Researcher: The target is a bacterial lipid/polyisoprenoid-binding YceI-like domain-containing protein.

Target sequence: MAKYTIFILLLLLSTPHFAFSESKLEIDVSLSPAGSYKATTTEVNGSAYKTADGVAAENIIVNFKNLKTGIGLRDKHTRDRLAVDKYPSAKLVKAIGKNGKGEAQIDVRGKKIKVKGTYKIEGDKLTAEFPIEISTLDIKDVRYMGVGVKDTVTVHITVPLEAKRTAKK

Starting minibinder: NNFVDYDDLSVDEVLRLLRSRRIRRRFRRFLRENYPQFALDDDDDDDDDDEEAIRRLFFLIWFNPEGFRAFRRFLRLIQ

Co-folded model of the target and the binder:
Amino acid sequence: MAKYTIFILLLLLSTPHFAFSESKLEIDVSLSPAGSYKATTTEVNGSAYKTADGVAAENIIVNFKNLKTGIGLRDKHTRDRLAVDKYPSAKLVKAIGKNGKGEAQIDVRGKKIKVKGTYKIEGDKLTAEFPIEISTLDIKDVRYMGVGVKDTVTVHITVPLEAKRTAKK
Amino acid sequence: NNFVDYDDLSVDEVLRLLRSRRIRRRFRRFLRENYPQFALDDDDDDDDDDEEAIRRLFFLIWFNPEGFRAFRRFLRLIQ
């Protein structure tokens, strides 16, 4: 009787833990004089990996064709300002991070820019946060009826975090 | 009968439509009849300030998903 009780408990401990690990990008857009909205996509490909001192990533691709803001008019507006017909995706070319802080080189809207931000690790995923000034992307003059987009937007990106660098893809 | 794809409206196209006092008056009536939660003050229908009248309707469309859907439905009905 006791030997089967221990066996059943061990089987319960081996049950796989189901966690949601979907990759995503969210852009927080602040409006002047007040208000905000999010632009979101799950079309994020690639991963980060652990290094001796922290984390790194290369070649993370974000597709903007299905970027959503909750309102179709804003979805189209956002795609038009990002020039998605010409630049359908953004690329994180290379990133490094240590002690919760990092930097990356990104290619977005045909512009190569360097960004700095923070990251945190939650289980098997990494979430990074960094500001972008949209004027550096030649995105300006987005004011309608007295409402405009503030120049600084905040990007949040979540990707899988791997224990070591994966061979090429 | 020409089909217009109102899923692909731009902000400039919306604002151009809202410059028409006839369109604004008809849209406000449509909202009173079909979307009472969005009904605007009837006393302001003849407002002298076209910019304020346009702004109120644009903000409904820009900030509220059901506001934009209501505007698209309205446009299909008057087409």
């Amino acid at each position: 009787m006791a030997k089967y009780t221990i066996f059943i408990l061990l089987l319960l401990l081996s049950t796989p833990h189901f966690a949601f690990s979907e990759s995503k990008l969210e852009i927080d857009v602040s409006l002047s004089p007040a208000g905000s909205y999010k632009a979101t996509t799950t079309e994020v490909n690639g991963s980060a990996y652990k290094t001796a001192d922290g984390v790194a990533a290369e070649n993370i691709i974000v597709n903007f064709k299905n970027l959503k803001t909750g309102i179709g008019l804003r979805d189209k507006h956002t795609r038009d300002r990002l020039a998605v017909d010409k630049y359908p995706s953004a690329k994180l070319v290379k990133a490094i991070g240590k002690n919760g802080k990092g930097e990356a080189q990104i290619d977005v809207r045909g512009k190569k820019i360097k960004v700095k931000g923070t990251y945190k690790i939650e289980g098997d995923k990494l979430t990074a946060e960094f500001p972008i000034e949209i004027s550096t992307l030649d995105i300006k003059d987005v004011r309608y009826m007295g409402v405009g987009v503030k120049d600084t937007v905040t990007v949040h990106i979540t990707v899988p975090l791997e224990a070591k660098r994966t061979a090429k893809k | 009968n020409n089909f217009v794809d109102y899923d692909d409206l731009s902000v400039d196209e919306v604002l151009r439509l809202l410059r028409s006092r006839r369109i604004r008056r008809r849209f406000r009536r449509f909202l009173r009849e079909n979307y009472p939660q969005f009904a605007l003050d009837d006393d302001d229908d003849d407002d002298d300030d076209d910019e304020e009248a346009i702004r109120r309707l644009f903000f409904l469309i820009w900030f509220n998903p059901e506001g934009f859907r209501a505007f698209r439905r309205f446009l299909r009905l008057i087409q």

Modeller: All structures here are computed, and the effects on binding are predictions from scoring those interfaces, not measurements.

Researcher: What does Phe68→Trp do in the binder's fourth helix?

Modeller: Predicted binding is stronger. Both rings rest against the target's Ile71, Gly72 and Leu73, so the larger indole probably covers the same nonpolar patch more fully. Trp68 joins the running best.

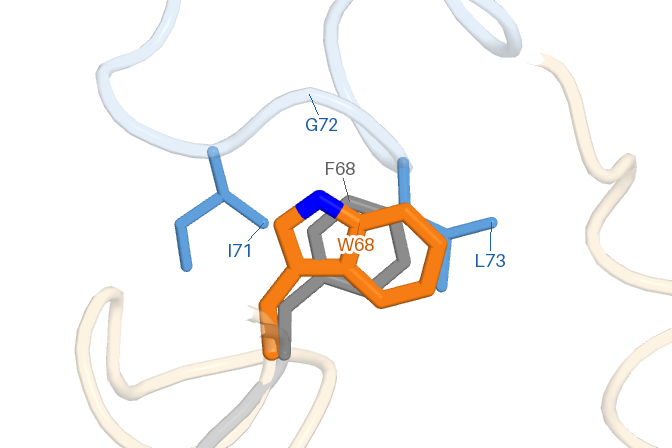
Phe68→Trp beside the target's Ile71, Gly72 and Leu73, with the old side chain gray, the new one orange and target residues blue. Only one of the repeated predictions is pictured each time, with dashes for its possible hydrogen bonds; the text counts only contacts that most of the models share.

Researcher: And Arg55→Ala, in the third helix?

Modeller: It is predicted to be very harmful. Arg55 lies against the target's Met145 and hydrogen-bonds to its backbone. Alanine has neither the reach nor a side-chain donor, which may be why the variant finds no reliable placement. Arg55 stays.

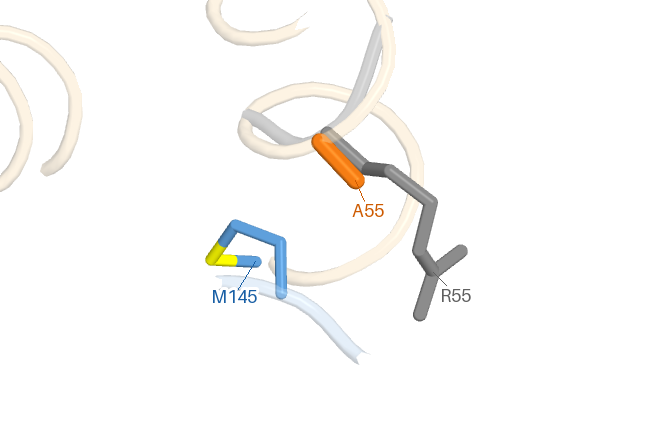
Arg55→Ala near the target's Met145, with the variant laid onto the earlier design's pose.

Researcher: What about its neighbour, with Ile54→Val?

Modeller: That is predicted to be harmless, but no help. Valine still touches the target's Met145, so isoleucine's extra carbon appears to matter little. The running best keeps Ile54.

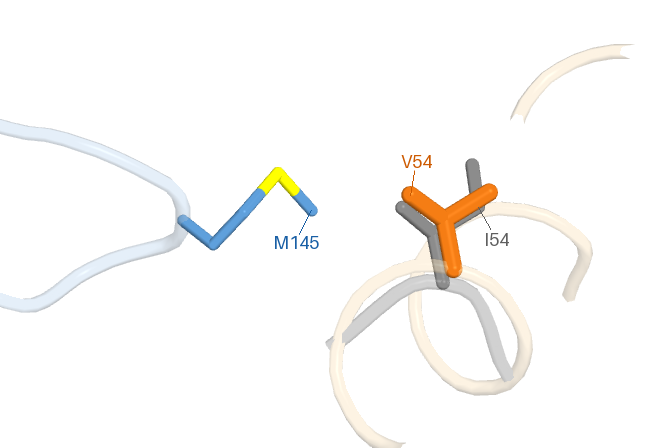
Ile54→Val next to the target's Met145.

Researcher: How do Val14→Met, Glu51→Arg and Trp68→Leu fare together?

Modeller: Predicted binding is much weaker, and they are discarded. Binder Val14 normally meets the target's Leu73, Glu51 meets Met145, and Trp68 covers Ile71 through Leu73. Added length, a reversed charge or the lost ring could each be responsible, and the pose is too uncertain to say which.

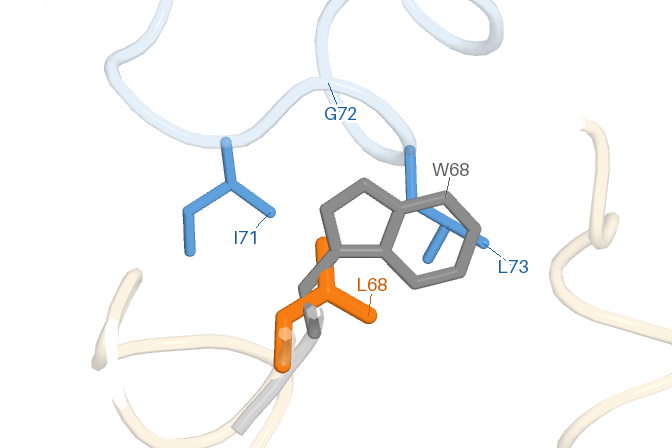
Trp68→Leu by the target's Ile71, Gly72 and Leu73.

Researcher: Suppose the third helix takes Ile54→Thr and Phe63→Gln.

Modeller: The pair is superior by the score and enters the running best. Gln63 keeps phenylalanine's contact with the target's Leu31 and adds a hydrogen bond to the Ala34 backbone, something its amide can do and a phenyl ring cannot. Thr54 shifts from the target's Met145 to Tyr144. Binder Glu51 gains a hydrogen bond to Tyr144, and Arg55 and Phe58 reach the target's Val147, although some packing on Tyr144 and Met145 is lost. Neither substitution can take the credit alone.

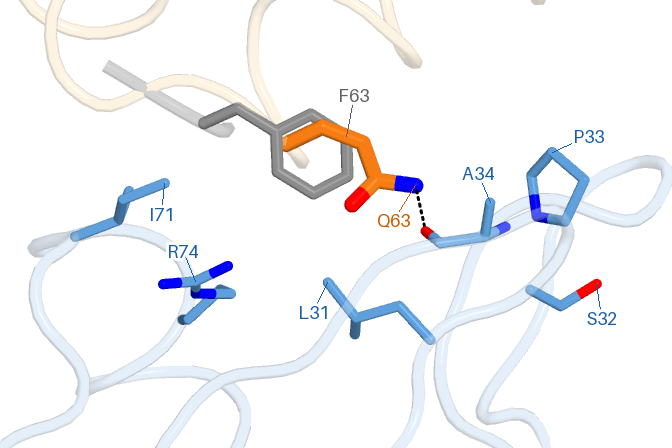
Phe63→Gln among the target's Leu31, Ser32, Pro33 and Ala34.

Researcher: What happens with Glu51→Ile and Arg55→Tyr?

Modeller: Predicted binding is weaker, so neither is kept. Ile51 still touches the target's Met145 but loses the hydrogen bonds to Tyr144. Tyr55 lies across the target's Tyr144, Met145 and Val147 without making arginine's bond to the Met145 backbone. Packing may be a poor replacement for those polar links, though this round cannot separate them.

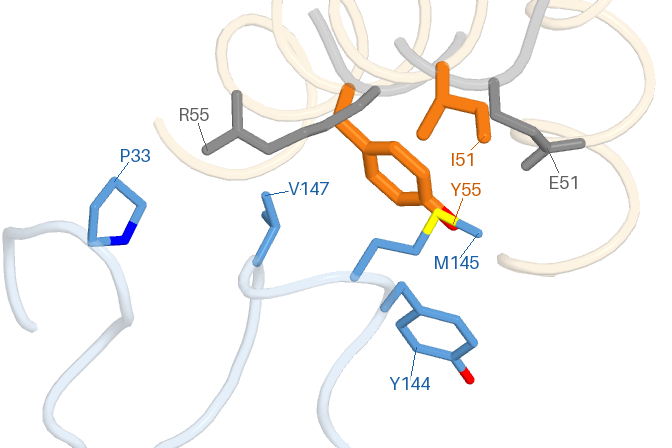
Arg55→Tyr and Glu51→Ile with the target's Tyr144, Met145 and Val147.

Researcher: How about Asn2→Leu, Glu52→Ala and Thr54→Ile?

Modeller: They are about level by the score, and the running best stands. Binder position 2 has no lasting contact either way, and Glu52 only grazes the target's Met145 before the change. Ile54 returns to Met145, and binder Glu51 loses a hydrogen bond to the target's Tyr144. This hints that Gln63 matters more than Thr54, but the accompanying substitutions leave room for doubt.

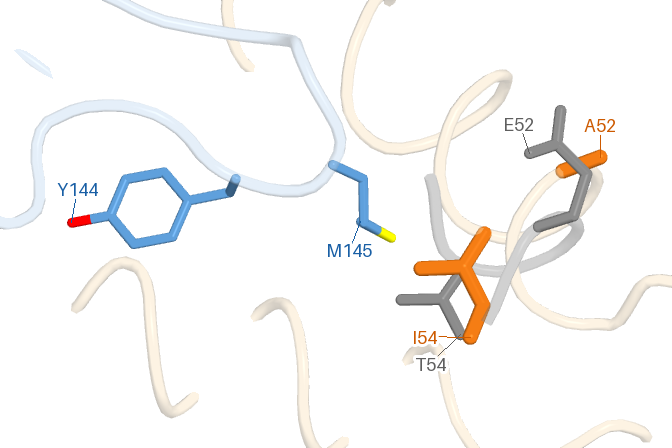
Thr54→Ile and Glu52→Ala near the target's Tyr144 and Met145.

Researcher: What comes of Val14→Tyr, Glu52→Met and Asn64→Phe?

Modeller: The combination is predicted to be very harmful and is dropped. Tyr14, in the first helix, keeps valine's contact with the target's Leu73, while Met52 and Phe64 merely brush Met145 and Ile71, like their predecessors. Binder Trp62 loses the target's Val147 and Gly148, though other contacts appear. The added bulk may shift the fit, but no single cause stands out.

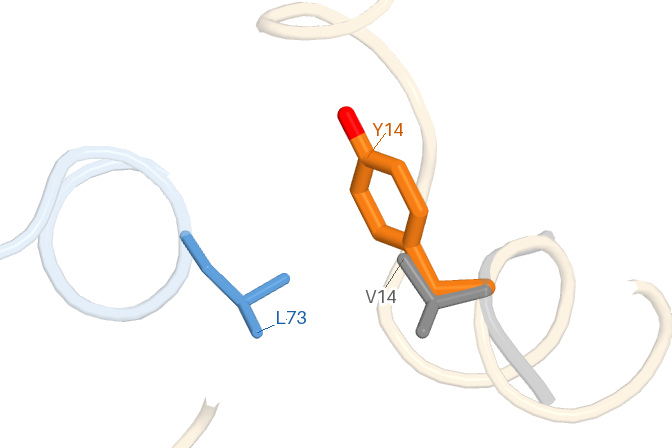
Val14→Tyr against the target's Leu73.

Researcher: And Glu51→Ile by itself?

Modeller: Predicted binding is essentially unchanged, and Glu51 stays. Isoleucine keeps the contact with the target's Met145 while giving up the hydrogen bonds to Tyr144, so those seem dispensable. That points to Arg55→Tyr as the likely problem in the earlier pair. Both alanine and tyrosine lack arginine's charge and long, flexible reach toward the target's backbone.

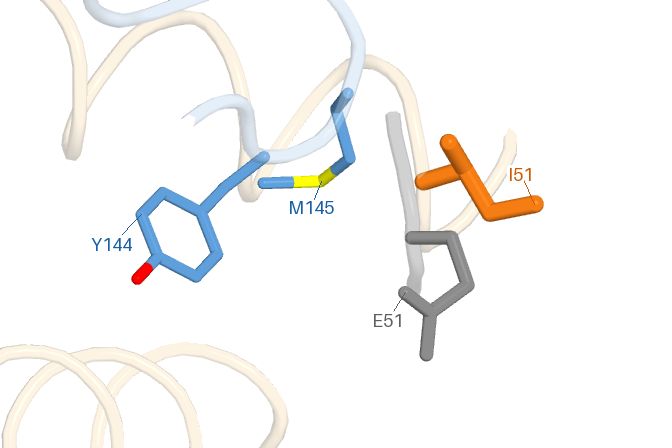
Glu51→Ile beside the target's Tyr144 and Met145.

Researcher: Where do Leu9→Gln, Val11→Asn and Gln63→Tyr leave the design?

Modeller: Far inferior by the score, so none carries forward. Loop position 9 only skims the target's Leu73 and Lys76 with either residue. In the first helix, Val11 sits against the target's Leu73 and His77, whereas Asn11 trades His77 for Tyr144. Tyr63 retains the target's Leu31 and the Ala34 bond, and adds Val147. A polar amide beside Leu73 is a plausible cost, but it isn't isolated here.

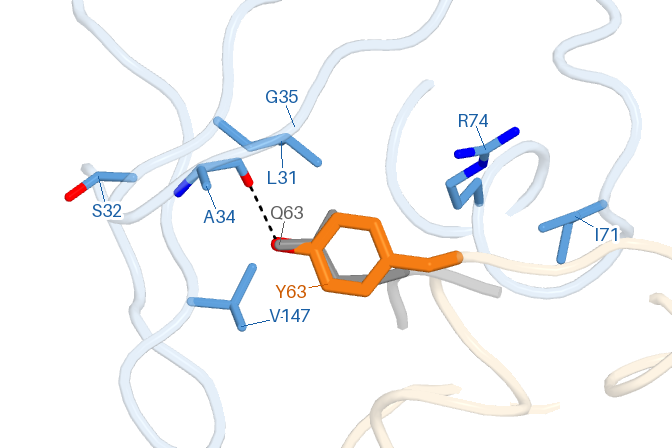
Gln63→Tyr with the target's Leu31, Ala34 and Val147.

Researcher: What does Val11→Ser do alone?

Modeller: It makes predicted binding much weaker. Serine leaves the target's Leu73 and His77 and touches Tyr144 instead, while binder Arg55 loses its packing on Met145. A small hydroxyl side chain probably cannot fill the space as valine's branched hydrocarbon does. Val11 remains.

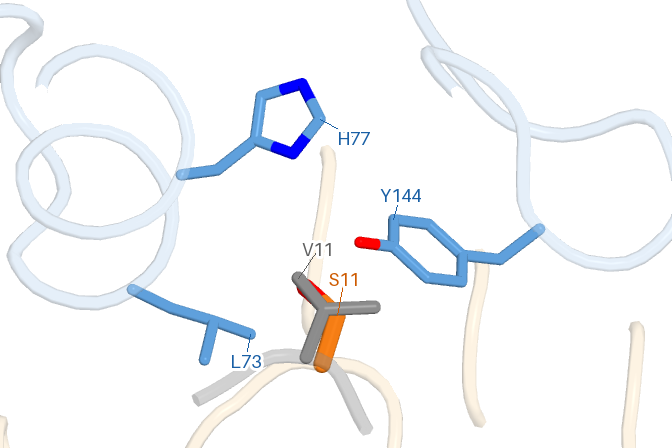
Val11→Ser among the target's Leu73, His77 and Tyr144.

Researcher: And Leu15→Ala, a turn along that helix?

Modeller: A large loss in predicted binding follows, so Leu15 is retained. Alanine still touches the target's Tyr144, but binder Glu51 loses a hydrogen bond there, and Arg55 loses both its bond to the target's Met145 and its contact with Val147. Leucine's bulk may hold that loop where the third helix can engage it.

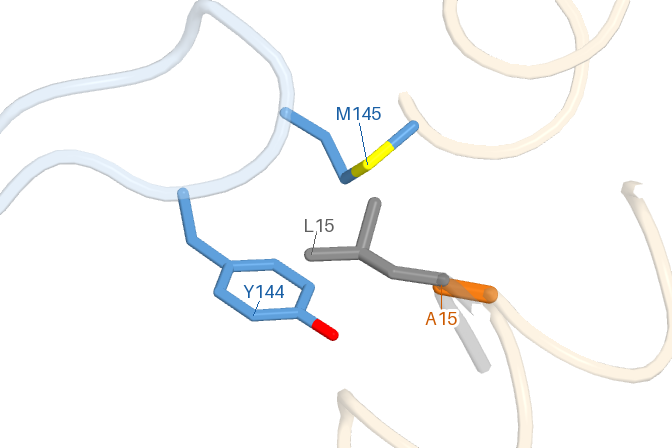
Leu15→Ala near the target's Tyr144 and Met145.

Researcher: What is predicted for Asp7→Trp, Trp62→Ile and Gln63→Trp?

Modeller: Much weaker binding, and they are set aside. Binder Asp7 only grazes the target's Gly72, but Trp62 spans Arg74, His77, Val147 and Gly148, with a backbone hydrogen bond to Arg74. Losing that ring, or replacing the Gln63 amide that bonds to the target's Ala34, could be costly. No dependable pose emerges to tell us.

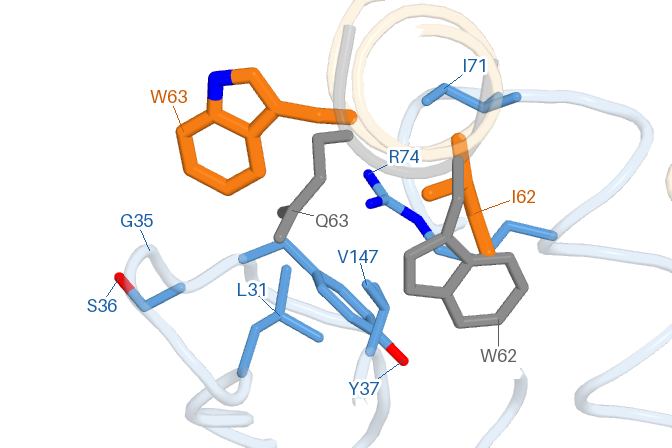
Trp62→Ile and Gln63→Trp near the target's Leu31, Arg74 and Val147.

Researcher: How about Phe58→Met, Ile61→Phe and Trp62→Gln?

Modeller: These are predicted to be very harmful and are not adopted. They remove the Phe58 ring from the target's Tyr144 and Val147 and the Trp62 ring from Arg74 and His77, while enlarging a residue at the fringe of Ile71 and Leu73. Lost aromatic surface is a reasonable suspect, but the variant's placement is unresolved.

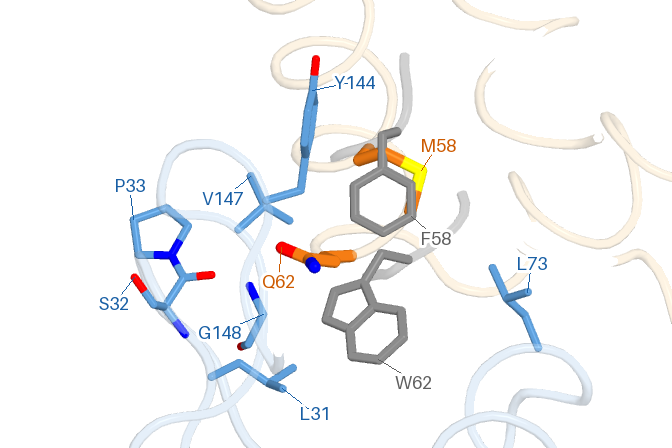
Trp62→Gln and Phe58→Met near the target's Leu73, Tyr144 and Val147, with the variant laid onto the earlier design's pose.

Researcher: What of Thr54→Ile, Phe58→Tyr and Gln63→Tyr?

Modeller: The set is far inferior by the score, leaving the running best as it is. Ile54 keeps the target's Tyr144, and Tyr58 keeps Tyr144 and Val147. Tyr63 holds on to Leu31 and Ala34, adding Val147 and a bond to the Ser32 backbone. These contacts don't explain the drop, although both variants containing Tyr63 fare badly.

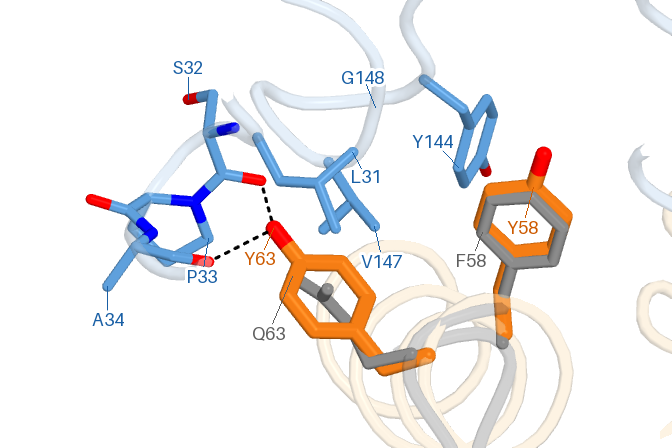
Gln63→Tyr and Phe58→Tyr with the target's Leu31, Ser32, Ala34, Tyr144 and Val147.

Researcher: And Phe58→Tyr with Ile61→Leu and Trp62→Phe?

Modeller: Predicted binding is stronger, and all three go into the running best. Tyr58 preserves the packing on the target's Tyr144 and Val147, and Leu61 stays marginal to Ile71 and Leu73. Phe62 keeps the target's Arg74 and His77, backbone bond included, and exchanges Val147 and Gly148 for Val149. A smaller ring may sit more comfortably there, but the credit belongs to the set. Tyr58 is evidently tolerated here, which adds to the suspicion of Tyr63.

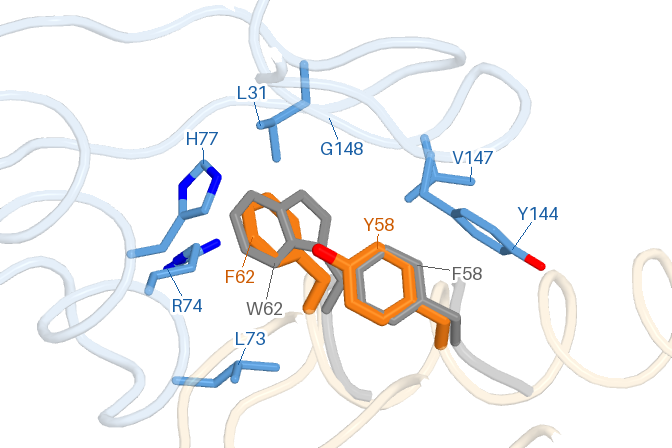
Trp62→Phe and Phe58→Tyr with the target's Arg74, His77, Tyr144 and Val147.

Researcher: What does Val11→Pro do?

Modeller: It is predicted to be very harmful, so valine stays. Proline keeps the target's Leu73 and His77 and adds Lys76 and Tyr144, while binder Tyr58 moves from Val147 to Leu73. Proline's rigid ring and missing backbone NH may distort the first helix. Taken with serine, this suggests the position needs valine's shape as well as nonpolar character.

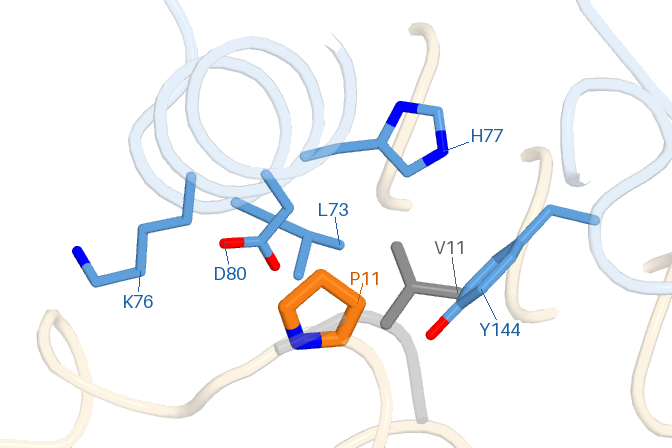
Val11→Pro among the target's Leu73, Lys76, His77 and Tyr144.

Researcher: Which design is best overall?

Modeller: The one carrying Ile54→Thr, Phe58→Tyr, Ile61→Leu, Trp62→Phe, Phe63→Gln and Phe68→Trp. Its predicted binding is much stronger than the starting design's, and its interface is modelled with confidence.

Final sequence: NNFVDYDDLSVDEVLRLLRSRRIRRRFRRFLRENYPQFALDDDDDDDDDDEEATRRLYFLLFQNPEGWRAFRRFLRLIQ

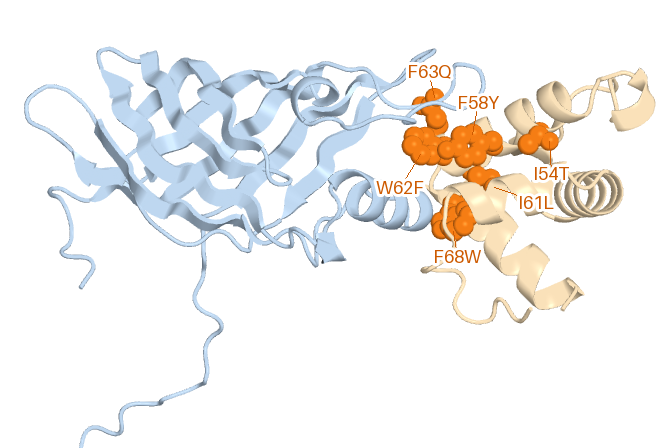
The whole final complex, with the target pale blue, the binder pale orange and side chains that differ from the start as orange spheres.

Researcher: So what does this target want from a binder?

Modeller: The predictions favor nonpolar packing with well-placed hydrogen bonds to the target's backbone. Against the target's Ile71 to His77 stretch, they favor tryptophan at binder position 68 and valine at 11, supported by Val14, Pro65 and an aromatic ring at 62. The target's loop from Tyr144 to Val149 is best met by binder Leu15, Arg55 bonding to the Met145 backbone, and rings at 58, 59 and 62. Binder Gln63 suits the target's Leu31 and Ala34. Binder positions 51 and 54 look more forgiving.

The clearest things to avoid in the binder are serine or proline at 11, alanine at 15, and replacing Arg55. Bulkier residues at 14, large rings at 63 and nonaromatic residues at 62 also look unfavorable, though that evidence comes only from combined substitutions.